# Reading a Binding Surface on a tRNA Methyltransferase

The surface in front of us runs from an exposed strand, across a helix, to a loop with charged residues around it. It belongs to a putative tRNA (cytidine(34)-2'-O)-methyltransferase from Deferribacterales, and a 76-residue minibinder covers it.

Here is the target sequence: MTLKVALFEPEIPQNTGNIARLCAGTDVELILIGKLGFSLSDKYLKRAGLDYWEYVTLHKVDTLEQFFSQFPDNIYEYAFLSKFGEKYYTEIPLSDNIITIFGNESSGLPEMIRDRFMDRLYRIPMNDKIRSQNLSNSVAIVLYDILRRNNFGGLF

Here is the starting binder: KLTIITTTSNPATTPLLWLQVIVTTATTTITVTKELKEKIKETKDTKEKEELKEKIKRIKERAKKSIKDLLKELLQ

A model of the two together, with the target as the first chain:
């Protein structure tokens, strides 16, 4: 099983840096899609990832179209994290090649994604006191549920 | 060493980018299907062989749907 985390147009460098650290410690690959709200040389991004950036396999793709081209949805099991998902994140199917895809901090995922991939939307359940869960927390919750269901293969 | 794999586009319109996705989906499907068919030949366990055949079927059906959806975007 391979697992990748894709961030659509991430805006806050500290979140992306924290996610990179998660990826480094789990052999999960990180994909950044589209326009970033920060430079890859950003000091807060580097500070959040500390010395672990050297262990991260990072993919940078300029557009959603290029993401679909490089990681076709018939080969990779897509799982989009969205508050509009009817299924919980715990229902994401285990597959040989999983990509979990998260929207940006301010706007989430584009509407065309919701329309095209309605049966691939999953949510993190929560009460109504907050608008959304922090991006890096959301990634950690989803990532470790998938890893747990795969019996933490390769981790100790 | 930080490994960065960058995919950049040539200057192209959105319809050309969607066409590129369609072509890549089709060619990748052919390549992966061929690899799985070879793996089936090497597999002796009947249950594993059936699982590989179902995977090929799913990959082909999802490719067909994906290409149909992308053609809709390209032709609107």
């Amino acid at each position: 099983m391979t697992l990748k985390v894709a961030l659509f147009e991430p805006e806050i460098p500290q979140n992306t840096g924290n996610i990179a650290r998660l990826c480094a410690g789990t052999d999960v690959e990180l994909i950044l899609i589209g326009k970033l709200g920060f430079s890859l040389s950003d000091k807060y991004l580097k500070r959040a990832g500390l010395d672990y950036w050297e262990y991260v396999t990072l993919h940078k793709v300029d557009t959603l179209e290029q993401f679909f081209s490089q990681f076709p949805d018939n080969i990779y099991e897509y799982a989009f994290l969205s508050k509009f998902g009817e299924k919980y994140y715990t229902e994401i199917p285990l597959s040989d090649n999983i990509i979990t895809i998260f929207g940006n901090e301010s706007s989430g995922l584009p509407e065309m994604i919701r329309d095209r991939f309605m049966d691939r939307l999953y949510r993190i359940p929560m009460n109504d006191k907050i608008r959304s869960q922090n991006l890096s927390n959301s990634v950690a919750i989803v990532l470790y549920d998938i890893l747990r269901r795969n019996n933490f293969g390769g981790l100790f | 060493k930080l490994t960065i794999i960058t995919t950049t586009s040539n200057p192209a319109t959105t319809p050309l980018l969607w066409l590129q996705v369609i072509v890549t989906t089709a060619t990748t499907t052919i390549t992966v299907t061929k690899e799985l068919k070879e793996k089936i030949k090497e597999t002796k366990d009947t249950k594993e062989k059936e699982e590989l055949k179902e995977k090929i079927k799913r990959i082909k059906e999802r490719a067909k749907k994906s290409i149909k959806d992308l053609l809709k975007e390209l032709l609107q």

The binder's strand pairs with the backbone of target L58. Its first helix lies over target E65, F68 and S69, then continues toward N74 and I75. Its second helix meets that same loop and reaches target E77, D96 and R116.

Every structure and binding effect we discuss is computed, with nothing measured. Each mutant is built on the running best and compared with it, and all edits are to the binder.

## The target's loop and the neighboring strand

We begin with T28→A + L70→Y. Binder T28, in the first helix, rests on target P72 and I75, while L70, in the second, lies against target R116. The pair is computed to be favorable and becomes the running best. A28 only grazes the loop, and Y70 hydrogen bonds to target D73 and R116. Either the smaller side chain or the new bonds could be responsible; this mutant cannot separate them.

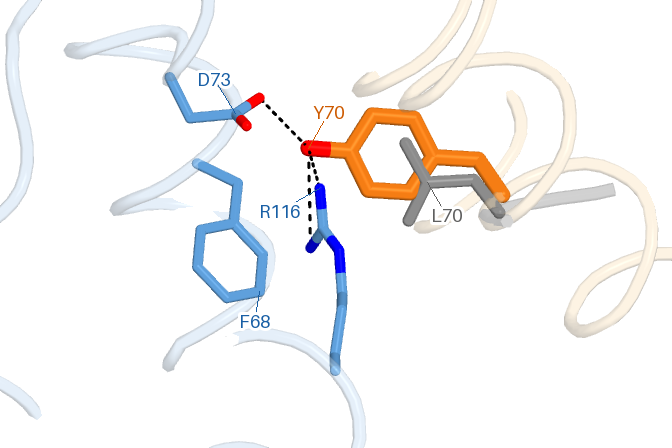
L70→Y beside target F68, D73 and R116, with the old side chain gray, the new one orange and target residues blue. Throughout, dashed lines are the polar contacts of just the one model drawn; the text goes by what most predictions agree on, which may be fewer bonds.

Next is T8→N, in the loop after the binder's strand, where threonine brushes target D62 and Q66. The mutant is about level by the score, so T8 stays. Asparagine finds no lasting contact, and there was probably little to lose.

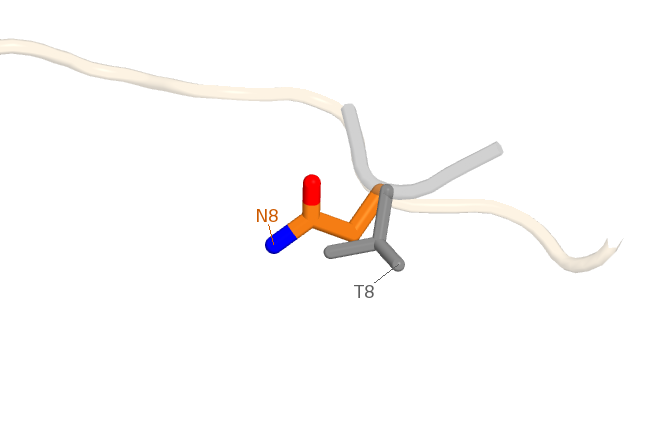
T8→N, with no target residue near enough to draw.

Now take T6→D + T8→N + W18→R. In the binder's strand, T6 skims target K60; T8 brushes target D62 and Q66; and W18, in the first helix, covers target E65 and F68. This mutant underperforms in silico and is dropped. D6 still only skims the lysine, N8 settles against target V61 and Q66, and R18 has no stable partner. Losing the tryptophan's contacts without replacing them may contribute, but we cannot assign blame among three edits.

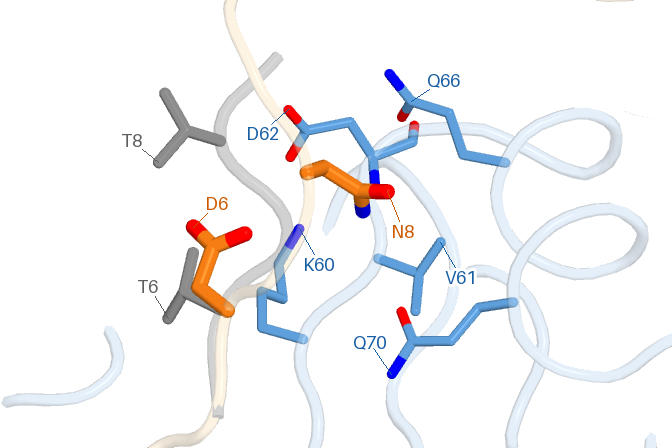
T6→D + T8→N near target K60, V61, D62, Q66 and Q70.

Consider K1→H + T3→F + A28→E. The binder's terminal K1 grazes target E54, T3 shares a backbone hydrogen bond with target L58, and A28 sits lightly by target P72 and I75. The result is a predicted loss, and the running best stands. H1 makes no persistent contact, F3 loses the backbone bond, and E28 presses on target P72. Disturbed strand pairing is one plausible cause.

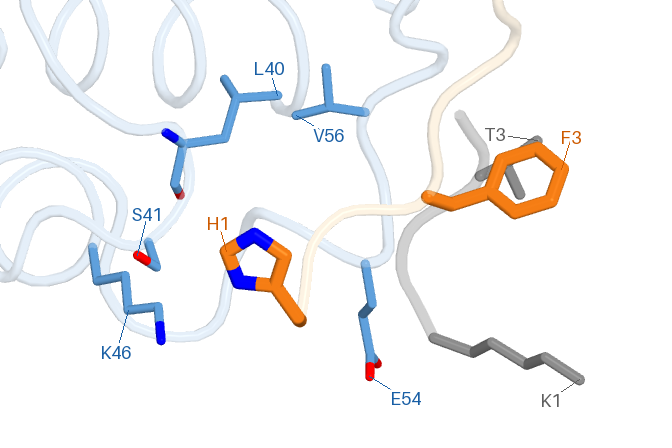
K1→H + T3→F with target L40, S41, K46, E54 and V56.

With A28→Q + A63→G + Y70→L, both helices change. Binder A28 just reaches target P72 and I75, A63 rests on target N74, and Y70 hydrogen bonds to target D73 and R116. The mutant is inferior by the score and is set aside. Q28 leans on the proline, G63 nearly loses the asparagine, and L70 touches the arginine without either hydrogen bond. Glycine may loosen the helix, or glutamine may fit poorly, but neither is tested alone.

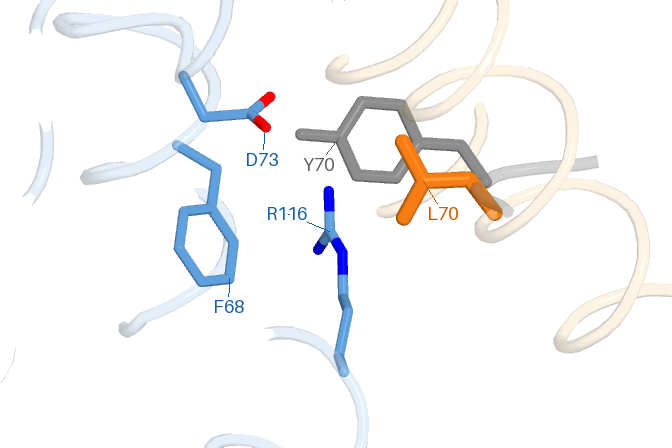
Y70→L with target F68, D73 and R116.

What about T29→F? This threonine, in the binder's first helix, hydrogen bonds to target N74. The edit brings a large predicted loss and is discarded. The binder adopts a different pose, in which F29 has no steady partner. Phenylalanine is bulkier and lacks the hydroxyl, so a small polar residue here probably helps position the helix.

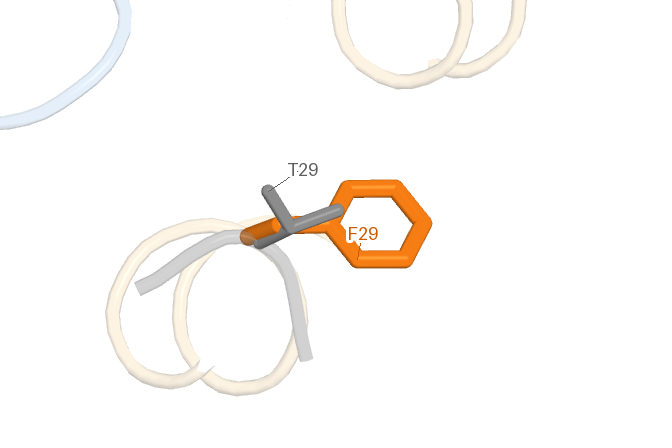
T29→F, with the old binder laid onto the new pose and no target residue close enough to draw.

In the second helix, we have K55→H + S66→D. Binder K55 forms a salt bridge with target D96, and S66 hydrogen bonds to target D73. The pair is computed to be strongly unfavorable, so both originals remain. The binder cannot be placed reliably, which leaves us no new contacts to read. Chemistry offers two suspects: histidine is mostly uncharged, and the new aspartate could repel target D73.

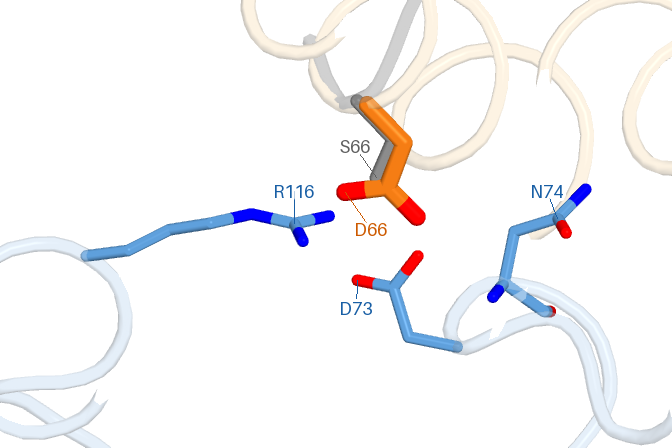
S66→D, laid onto the earlier design's pose, with target D73, N74 and R116.

## The target's helix and its flanks

Now we try P11→G + W18→R + E73→L. Binder P11, in a loop, and E73, in the second helix, have no regular contact with the target, while W18 lies on target E65 and F68. This mutant outperforms the running best in silico, and all three edits carry forward. G11 and L73 stay off the interface, but R18 forms a salt bridge with target E65, which it lacked in the earlier combination. Binder T7 also gains a backbone bond to target D62 and contacts with V61 and Q66. Both charge pairing and longer strand pairing may help.

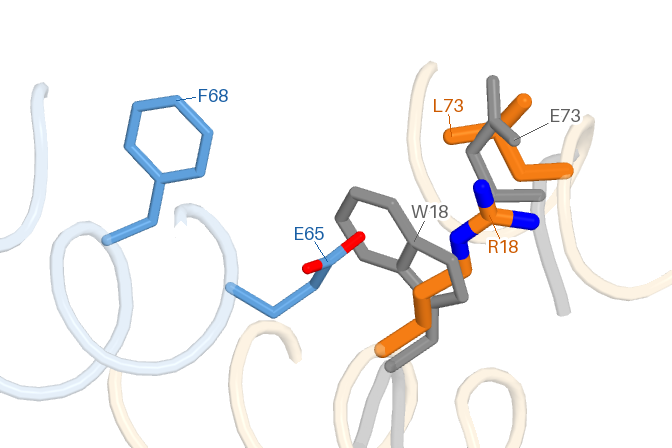
W18→R + E73→L with target E65 and F68.

T8→N comes up again in this new setting, where threonine rests against target D62 and makes a backbone hydrogen bond to target Q66. The edit is computed to be roughly neutral and is not kept. Asparagine preserves both contacts, presumably because they depend little on which small polar side chain is present.

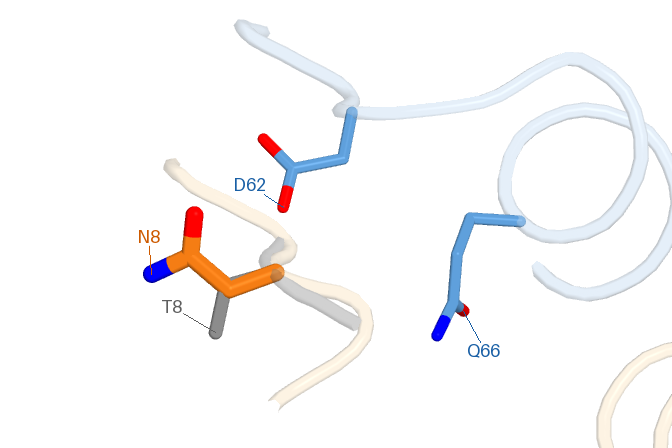
T8→N beside target D62 and Q66.

Turn to R62→K + A63→Y, in the second helix. Both original residues touch target N74, and R62 also forms a salt bridge with target E77 while sitting near the positive charge of target R120. We get a predicted loss, and neither edit is retained. K62 keeps the bridge and escapes the like charge, and Y63 still meets the asparagine. Elsewhere, though, binder V21 and S66 lose hydrogen bonds to target S69 and R116, respectively. The bulky tyrosine may be shifting how the binder sits.

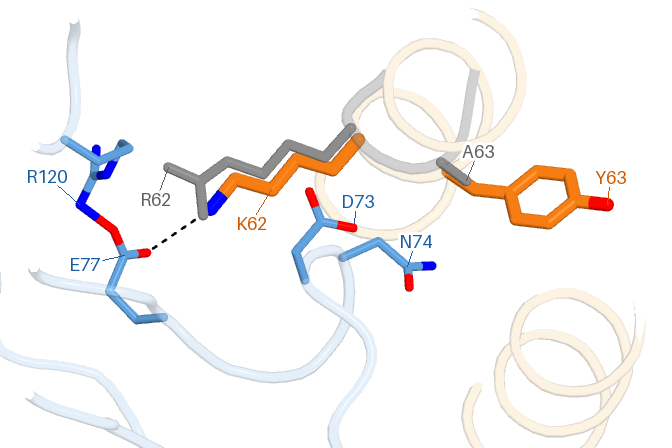
R62→K + A63→Y with target D73, N74, E77 and R120.

Just before the binder's strand, L2→V shortens a leucine that nestles against target W53 and V56. The mutant ties approximately in silico, leaving L2 in place. Valine keeps only the tryptophan contact, which suggests that reaching target V56 adds little.

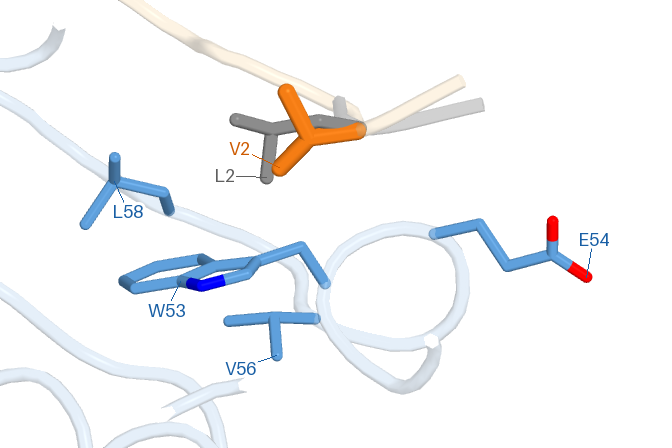
L2→V among target W53, E54, V56 and L58.

## Around the target's R116, N74 and E65

Here is Y70→L by itself. The binder's tyrosine now lies against target F68 and R116 and hydrogen bonds to the arginine. Leucine is superior by the score and joins the running best. It keeps only the packing against target R116, so the contacts do not explain the gain, although leucine's preference for helices might contribute. In hindsight, T28→A may have driven our first mutant, but the surrounding sequence has since changed.

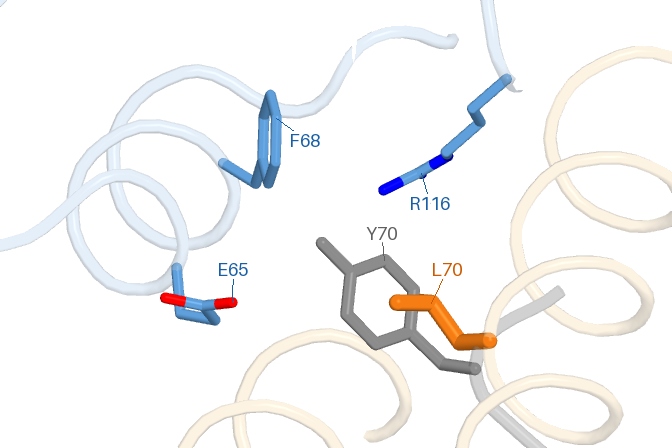
Y70→L with target E65, F68 and R116.

Next comes R18→L + S66→D. Binder R18 has its salt bridge with target E65, and S66 hydrogen bonds to target D73 and R116. The mutant underperforms severely in silico and is dropped. No trustworthy arrangement of the complex emerges. Leucine cannot form the bridge, and aspartate again would face target D73. Both mutants containing D66 fare very poorly, which implicates it without isolating it.

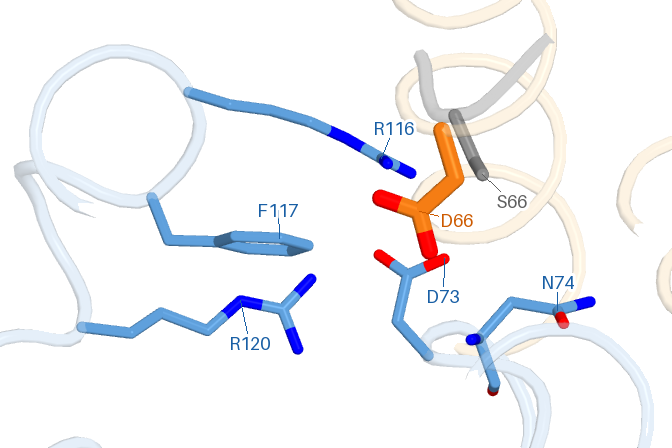
S66→D, laid onto the earlier design's pose, with target D73, N74, R116, F117 and R120.

Look at L2→F + T29→L. Binder L2 touches target W53 and V56, and T29 hydrogen bonds to target N74. This is a large predicted loss, and the running best is unchanged. The binder's placement becomes uncertain. Given what phenylalanine did at binder position 29, removing that hydroxyl is the natural suspect, though the ring at position 2 may add to the cost.

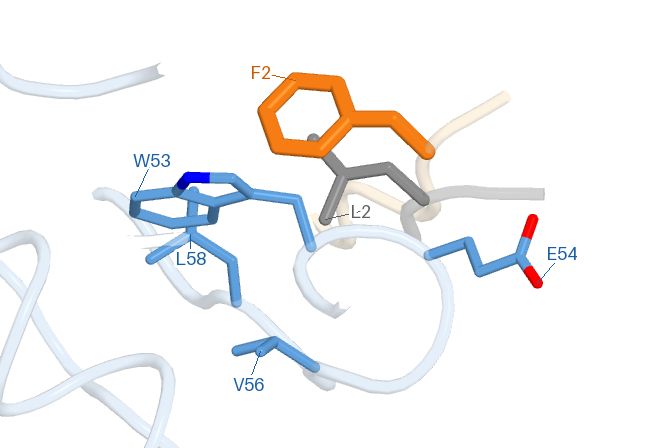
L2→F with target W53, E54, V56 and L58.

A63→K + L70→K puts two lysines into the second helix, where alanine meets target N74 and leucine meets target R116. The mutant is far inferior by the score and is not carried forward. Without a dependable pose, we can only infer that K70 repels the target's arginine, that K63 crowds the loop, or both.

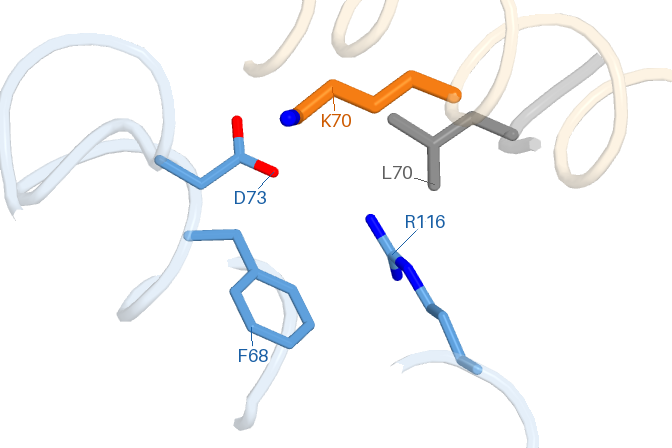
L70→K near target F68, D73 and R116.

On the first helix, L17→E replaces a leucine tucked against target T63, E65 and Q66. The edit is computed to be highly unfavorable, so leucine stays. No convincing bound position is found. Glutamate probably gives up nonpolar packing while bringing a negative charge next to target E65.

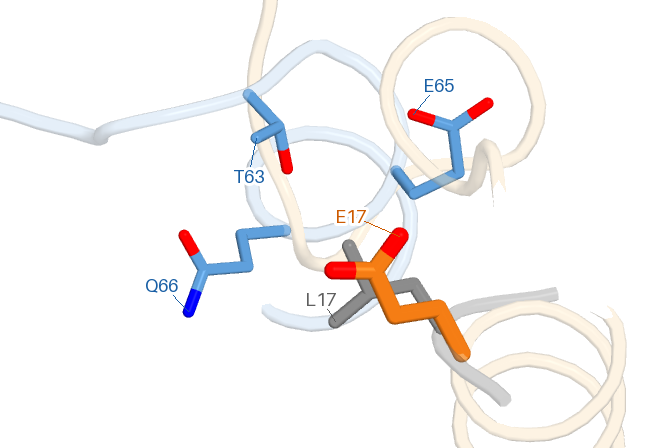
L17→E, laid onto the earlier design's pose, with target T63, E65 and Q66.

One residue along, R18→W restores the starting tryptophan in place of the arginine that touches target E65 and pairs with its charge. The mutant underperforms in silico, and we keep R18. Tryptophan spreads over target E65, F68 and M112, but the salt bridge is gone, and binder A28 loses its packing on target I75. In this setting, a matched charge appears to be worth more than broader contact.

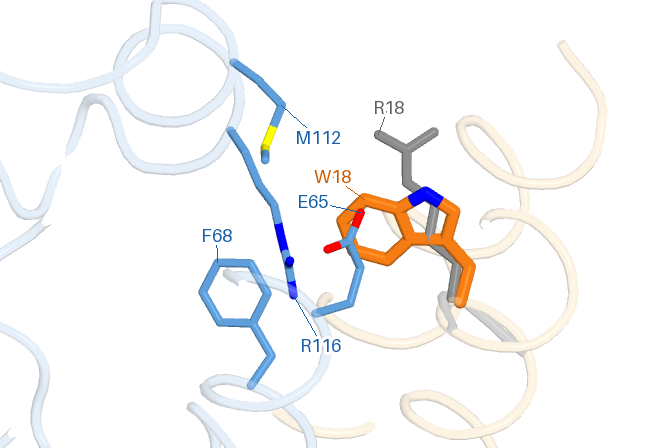
R18→W with target E65, F68, M112 and R116.

## The whole interface

The overall best carries P11→G + W18→R + T28→A + E73→L. It is far superior to the start by the score, and its interface is predicted with confidence.

Here is its sequence: KLTIITTTSNGATTPLLRLQVIVTTATATITVTKELKEKIKETKDTKEKEELKEKIKRIKERAKKSIKDLLKLLLQ

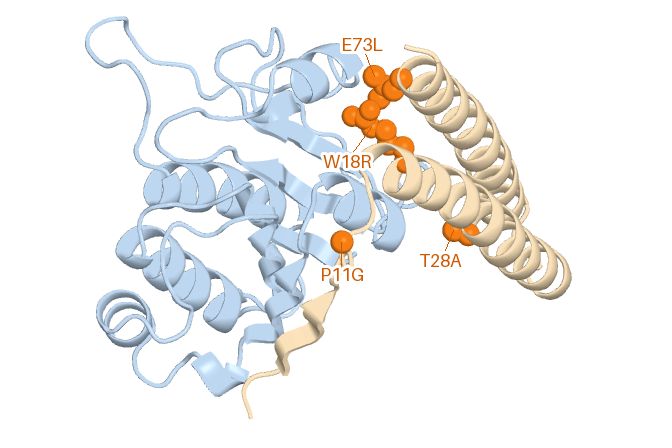
The final complex, with the target pale blue, the binder pale orange and side chains that differ from the start as orange spheres.

So what does this target want? The predictions favor a binder strand whose T3, I5 and T7 pair with the backbone of target L58, K60 and D62. On either side, the binder tolerates valine at position 2 and asparagine at position 8.

Over the target's helix, they favor nonpolar leucine at binder position 17 and a positive arginine at 18 that reaches target E65. At the target's loop, they favor a small hydrogen-bonding threonine at binder position 29, facing target N74. Against target R116, binder position 70 does better with leucine than with tyrosine.

With less certainty, because the edits came in groups, they favor alanine at binder positions 28 and 63, serine at 66 between target D73 and R116, and positive residues at 55 and 62 opposite target D96 and E77.

The changes to avoid, by these predictions, are an acid at binder position 17 and a bulky nonpolar residue at 29, and probably also an acid at 66 or lysines at 63 and 70. Larger side chains with extra contacts do not reliably improve predicted binding here; preserving the polar anchors and matching the local charge appear to matter more.